Substitutions in a minibinder against an ASCH domain-containing protein

Target, an ASCH domain-containing protein: MKNLQLAVKSEYFDAIKSGEKTEEYRLVNDYWWERLVGRDFDRLIITKGYPKRDDESRRIECKYRGYEIKEITHPHFGSEPVEVFSIKVEL

Starting binder: SIKSTVLMLLRKLAILLSRLKKIIEEMKAKGEDAAELLSVYKRYMAFINYSLANQEKFSESTIEDAEEKVNIVADIEDEYYNPSSV

Predicted complex (target, then binder):
């Protein structure tokens, strides 16, 4: 069993848990390309920060459903569009 | 072999933890809260020390655990220098 584990900020964790947030983004760069492209994962694990492994209250597990590459504009990245891996989060 | 794979992963983890320690020091110098990253550092150093002291227990599960920790610390480093999680 292969897991993709991603840590997120508290507000994004809560939004994923509530169903408001159904995608998690990472920049398309060399690091995330190597991390995601050509890799098979069975499970997606989202954590609130970096909890101990047995802290289930800060951990969401679901089926890994892959990603798509798309363009977004987000204040975090400035005013220009950026390419992201959009990792599907379906609980 | 399982043993050679685990030892390679522990070496990689140790190198990443050394870099994480420098990140923690930079954050403290800037007045940023590094408590959670320090917790990661301490737990993963303890994992290395325990694993090296108990090499007869190495298994496929040890490989998976070490790989997970390597990925977590590498992700921390990438996010610190290239914040992209949204």
């Amino acid at each position: 069993m292969k897991n993709l584990q991603l840590a997120v900020k508290s507000e994004y964790f809560d939004a994923i848990k509530s169903g408001e947030k159904t995608e998690e983004y990472r920049l398309v760069n060399d690091y995330w390309w190597e991390r995601l492209v050509g890799r098979d994962f069975d499970r997606l694990i989202i954590t609130k920060g970096y909890p101990k492994r047995d802290d289930e209250s800060r951990r969401i597990e679901c089926k890994y459903r892959g990603y798509e590459i798309k363009e977004i504009t987000h204040p975090h990245f400035g005013s220009e569009p950026v390419e992201v891996f959009s990792i599907k989060v379906e609980l | 072999s399982i043993k050679s794979t685990v030892l390679m992963l522990l070496r990689k983890l140790a190198i990443l933890l050394s870099r994480l320690k420098k990140i923690i020091e930079e954050m403290k110098a800037k007045g940023e809260d590094a408590a959670e990253l320090l917790s990661v550092y301490k737990r993963y150093m303890a994992f290395i020390n325990y694993s090296l002291a108990n090499q007869e227990k190495f298994s496929e599960s040890t490989i998976e655990d070490a790989e997970e920790k390597v990925n977590i610390v590498a992700d921390i480093e990438d996010e610190y220098y290239n914040p992209s999680s949204v």

All structures and binding effects here are model predictions, so experiments might show something different.

Problem: The starting binder is the first baseline. Would S84->M, in its C-terminal loop, likely compromise its hold on the target?

Solution: Yes, the hold is predicted to weaken, so S84 stays. Methionine rests against target R26, L27 and F77, as serine does. Binder D78 and P83 gain contacts, but binder V86 loses its packing with target H76 and F77, suggesting that the longer side chain unsettles the tip of the tail.

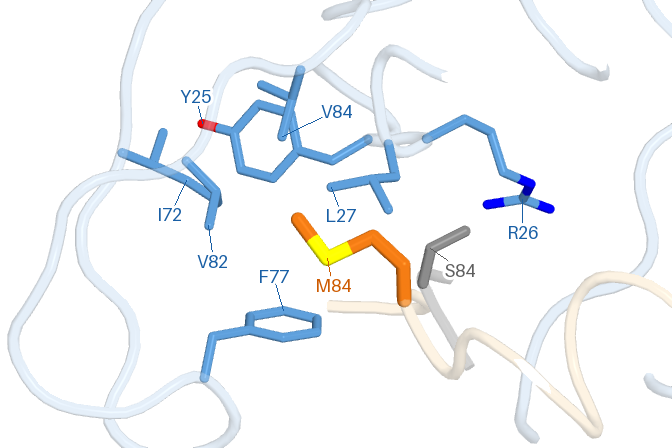
S84->M near target R26, L27 and F77, with the old side chain gray, the new one orange and target residues blue. These views use one predicted model apiece and draw its polar contacts as dashes; the discussion ignores those that don't recur across predictions.

Problem: Will K28->Q in helix 1, K42->N in helix 2 and A74->G in helix 3 together let the binder engage the target more strongly?

Solution: Yes, predicted binding improves, and this mutant becomes the baseline. Positions 28 and 42 make no lasting target contact before or after. Glycine only grazes target Y31, where alanine packs, while binder S84 gains a hydrogen bond to the backbone of target L27. No single substitution can be given the credit.

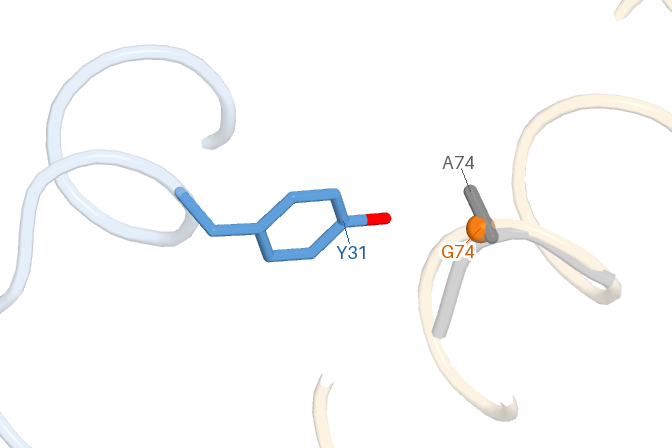
A74->G beside target Y31.

Problem: Does E68->R, in helix 3, make a worse binder than the baseline?

Solution: No, it is predicted to bind better, and R68 is carried forward. Glutamate forms a salt bridge with target R53, whereas arginine lies against it despite their like charges. Binder E64 picks up a salt bridge to R53, and binder K69 no longer sits close to that positive charge. This rearrangement may outweigh the repulsion.

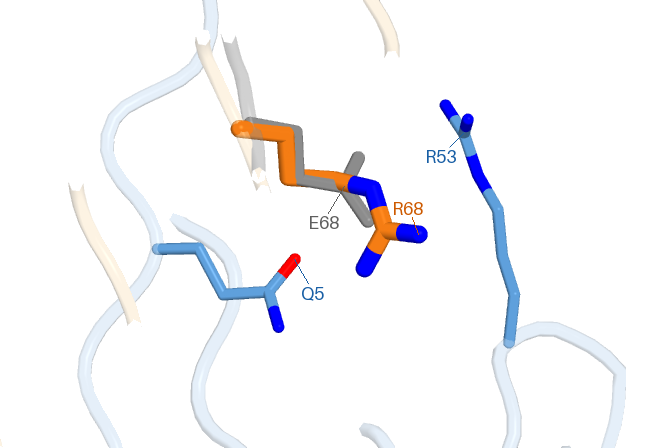
E68->R near target Q5 and R53.

Problem: Would R68->Y likely loosen the binder's grip?

Solution: Yes, the predicted grip is far weaker, and R68 stays. Tyrosine still packs against target R53, removes the like-charge pairing and also reaches target Q5. These contacts look favorable and do not explain the loss.

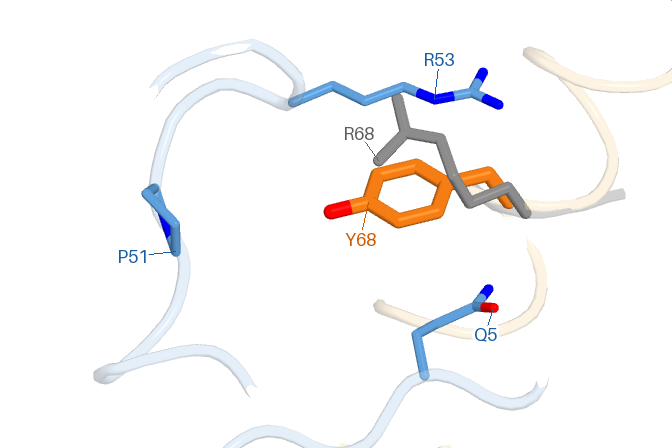
R68->Y near target Q5, P51 and R53.

Problem: Will D75->I, in helix 3, strengthen engagement with the target?

Solution: No, predicted binding is far weaker, and D75 is kept. Aspartate hydrogen-bonds to target Y31 through both backbone and side chain, packs against target Y31 and W32, and forms a salt bridge with target R35. The mutant cannot be placed reliably on the target, plausibly because isoleucine supplies neither the charge nor the side-chain hydrogen bond.

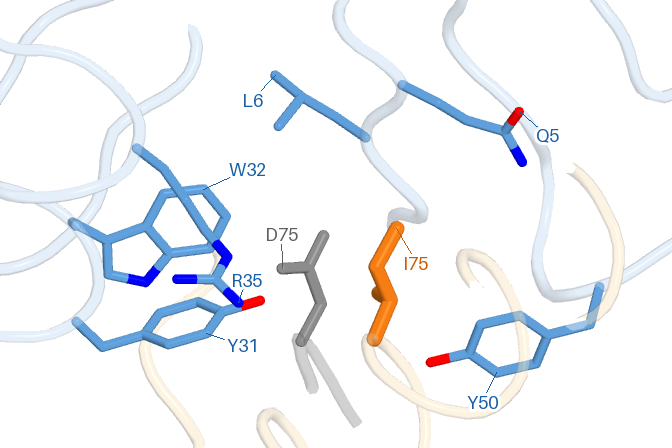
D75->I near target Y31, W32 and R35.

Problem: Is the binder worse than the baseline after V70->I, in helix 3?

Solution: Yes, it is predicted to bind far worse, so V70 remains. Neither side chain holds a contact with the target. The salt bridge from binder E64 to target R53 disappears, perhaps because the extra carbon disturbs the binder's own packing, but the contacts hardly account for so large a drop.

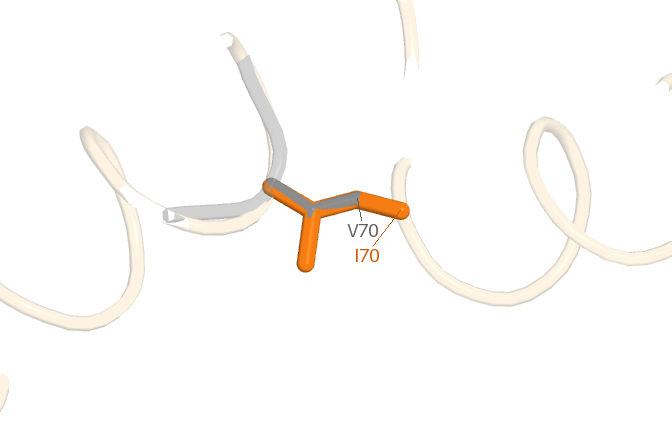
V70->I, with no target residue close enough to draw.

Problem: Would L37->Y and R43->W in helix 2, with D75->P in helix 3, likely compromise the hold?

Solution: Yes, severely, according to the prediction, and none is kept. In the baseline, L37 leans on target Y50, R43 hydrogen-bonds to the Y50 backbone and lies along target K52, and D75 engages target Y31, W32 and R35. No dependable binding position emerges for the mutant. Proline removes the carboxylate and tends to break helices, but its share of the damage cannot be separated.

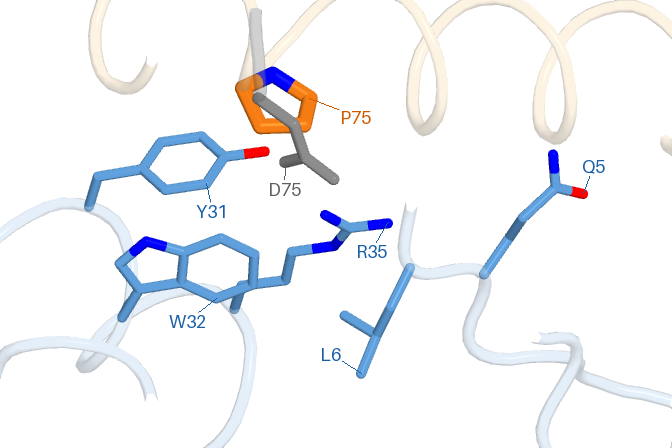
D75->P near target Y31, W32 and R35.

Problem: Will P83->G, in the C-terminal loop, let the binder engage more strongly?

Solution: Yes, more strongly in the model, making this mutant the baseline. Glycine keeps proline's backbone hydrogen bond to target H76. Binder S84 trades its earlier bond to target L27 for a backbone-to-backbone one and gains a hydrogen bond to target N29, while binder S85 takes over its packing on target R26. Glycine's flexibility probably lets the tail settle better, even though binder E64 loses its salt bridge to target R53.

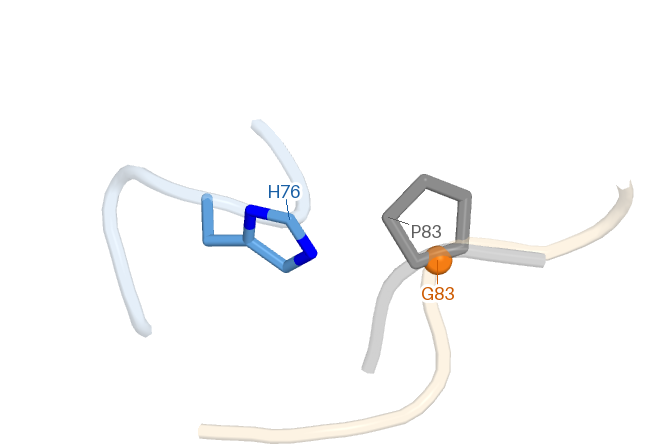
P83->G beside target H76.

Problem: Does S84->D leave the binder worse than the baseline?

Solution: Yes, it is expected to bind worse, and serine stays. Aspartate preserves the contacts with target L27 and N29 and adds packing against target W32. Elsewhere, binder E64 regains target R53 and the backbone bond to target Y31 passes from binder N71 to G74, but binder D78 loses its hydrogen bond to N29. A second carboxylate near N29 may compete with D78.

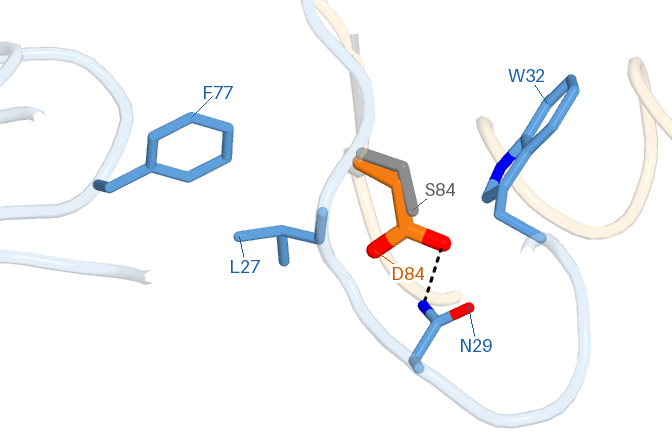
S84->D near target L27, N29 and W32.

Problem: Would E36->L, in helix 2, likely weaken the hold on the target?

Solution: Yes, the computed hold is far weaker, so E36 stays. Glutamate packs against target G49 and Y50, hydrogen-bonds to the Y50 backbone and pairs with target R58. Leucine sustains none of this. The binder shifts, with its L37 leaving target Y50 and its V86 leaving target Y12, which suggests that E36 helps position the whole molecule.

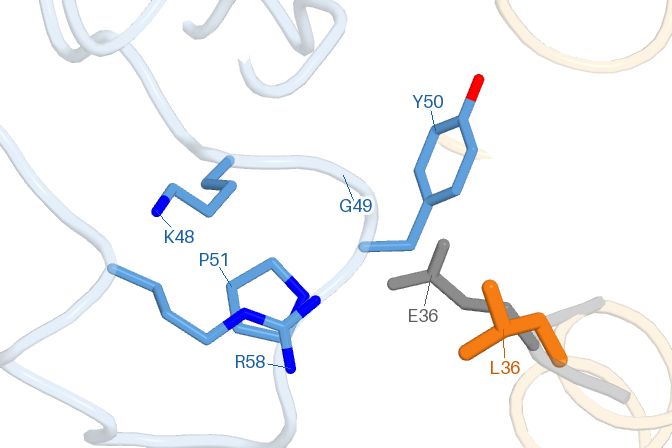
E36->L near target G49, Y50 and R58.

Problem: Will E36->G give stronger engagement?

Solution: No, predicted engagement is far weaker, and the baseline stands. Glycine only brushes target Y50, with no hydrogen bond to it and no salt bridge to target R58. Since both leucine and glycine fare badly, the likely cause is the missing carboxylate more than crowding.

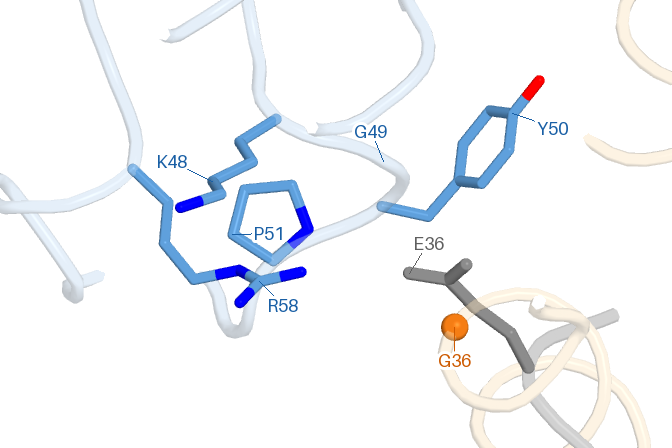
E36->G near target G49, Y50 and R58.

Problem: Is the binder worse than the baseline after D65->E, in helix 3?

Solution: No, it is predicted to bind about the same, and D65 is retained. Both acids form a salt bridge with target R53, and the longer glutamate adds some packing against it. The site apparently tolerates either length when the charge is preserved.

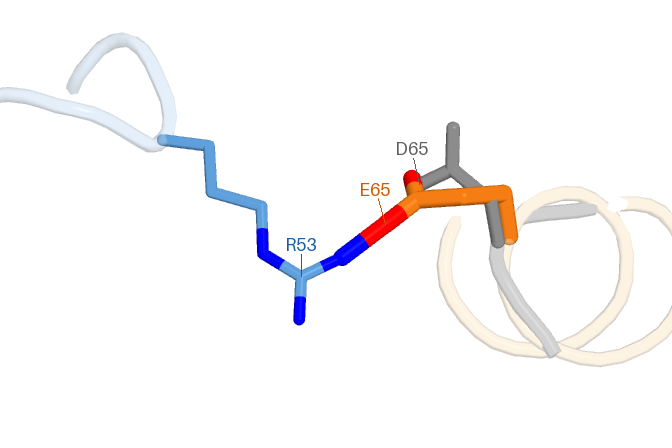
D65->E beside target R53.

Problem: Would E36->N and R43->K in helix 2, with I72->F in helix 3, likely compromise the binder's hold?

Solution: Yes, the modelled hold is far weaker, and all are dropped. Asparagine makes only glancing contact with target Y50, and lysine loses arginine's contacts with target Y50 and K52. Phenylalanine packs on Y50 as isoleucine does, but binder L37 and V40 come away from it, and binder D65 loses target R53. The result fits the other losses of E36, though any of these substitutions may contribute.

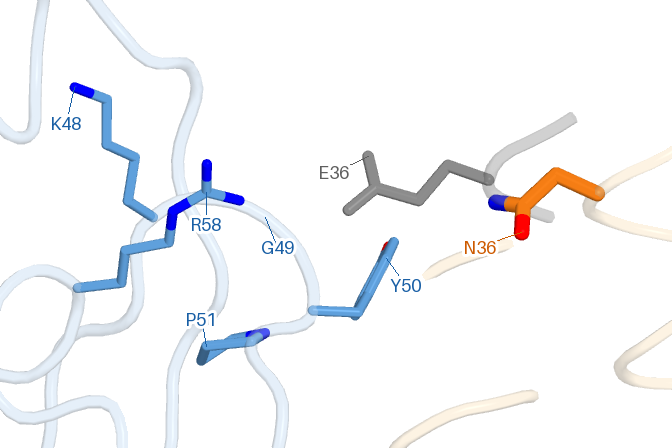
E36->N near target G49, Y50 and R58.

Problem: Will S84->A let the binder engage the target more strongly?

Solution: No, less strongly by prediction, so S84 remains. Alanine keeps the backbone bond and packing with target L27 but lacks the hydroxyl that bonds to target N29. Taken with methionine and aspartate, this suggests a preference for a small, neutral, polar side chain.

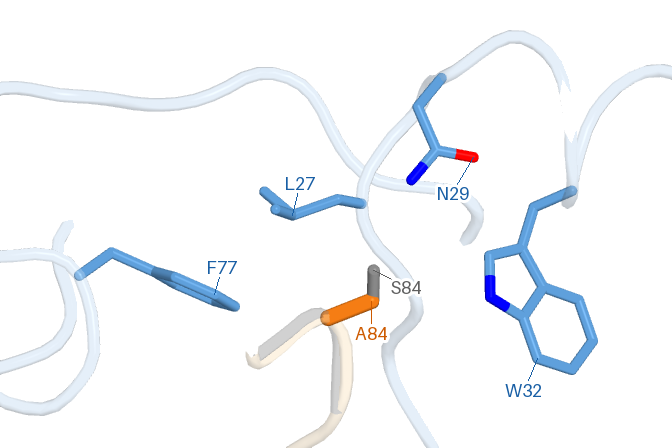
S84->A near target L27 and N29.

Problem: Do D75->L and N82->S in helix 3, with S84->I in the loop, make a worse binder than the baseline?

Solution: Yes, predicted binding is far worse, and the baseline is unchanged. The mutant has no trustworthy placement on the target. In the baseline, N82 only skims target L27 and N29, while S84 bonds to both and D75 grips target Y31, W32 and R35. Losing D75 could be enough, as the single isoleucine substitution there suggests, but the other changes may add to it.

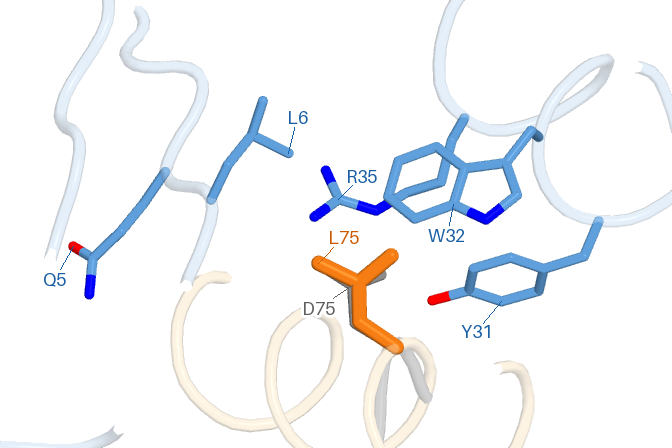
D75->L near target Y31, W32 and R35, with the mutant laid onto the baseline's pose.

Problem: Would E36->L, R68->F and S84->I together likely loosen the grip on the target?

Solution: Yes, the predicted grip is far weaker, and none is carried forward. Phenylalanine spreads across target Q5, T47, K52 and R53 and makes a backbone hydrogen bond to Q5, while binder S61, E64 and N71 gain contacts nearby. However, L36 retains only packing on target Y50, I84 gives up target L27 and N29, and binder R43 and N71 lose their bonds to target Y50 and Y31, respectively. The added contacts seem unable to replace those polar interactions.

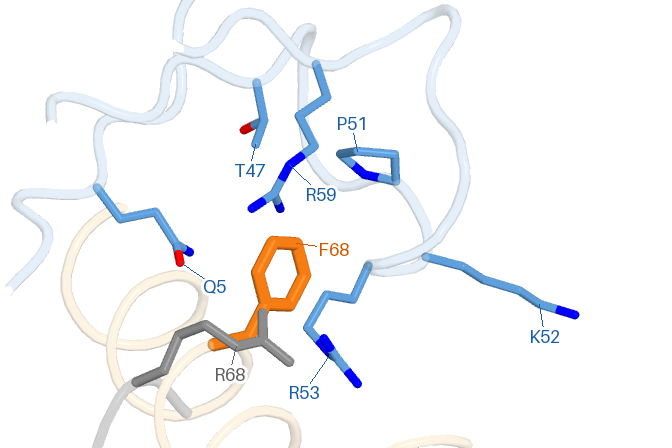
R68->F near target Q5, T47, K52 and R53.

The best design carries K28->Q, K42->N, E68->R, A74->G and P83->G. It is predicted to bind far better than the starting binder, with a confidently modelled interface.

Final binder: SIKSTVLMLLRKLAILLSRLKKIIEEMQAKGEDAAELLSVYNRYMAFINYSLANQEKFSESTIEDAERKVNIVGDIEDEYYNGSSV

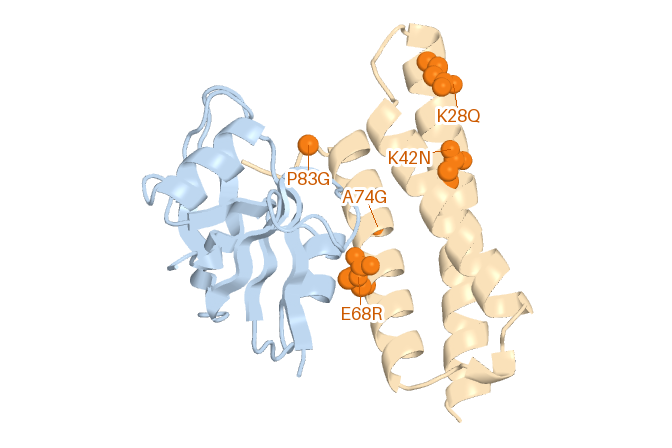
The whole final complex, with the target pale blue, the binder pale orange and side chains that differ from the start as orange spheres.

Against this target, the predictions favor keeping two acidic anchors: binder E36 for target Y50 and R58, and binder D75 for target Y31, W32 and R35, with binder D78 bonding alongside. Nonpolar binder L37, V40, I72 and I76 surround target Y50, and binder R43 bonds to its backbone, though these positions are never varied alone. Near target R53, either acid serves at binder position 65, and arginine is preferred to glutamate or tyrosine at 68.

In the binder's tail, the predictions favor flexible glycine at 83 and small, polar serine at 84. V86, also unvaried, sits among target Y12, Y25, H74, H76 and F77. The changes to avoid are removing either anchoring carboxylate, giving position 84 bulk, negative charge or no hydroxyl, and enlarging V70 to isoleucine, even though it lies off the interface.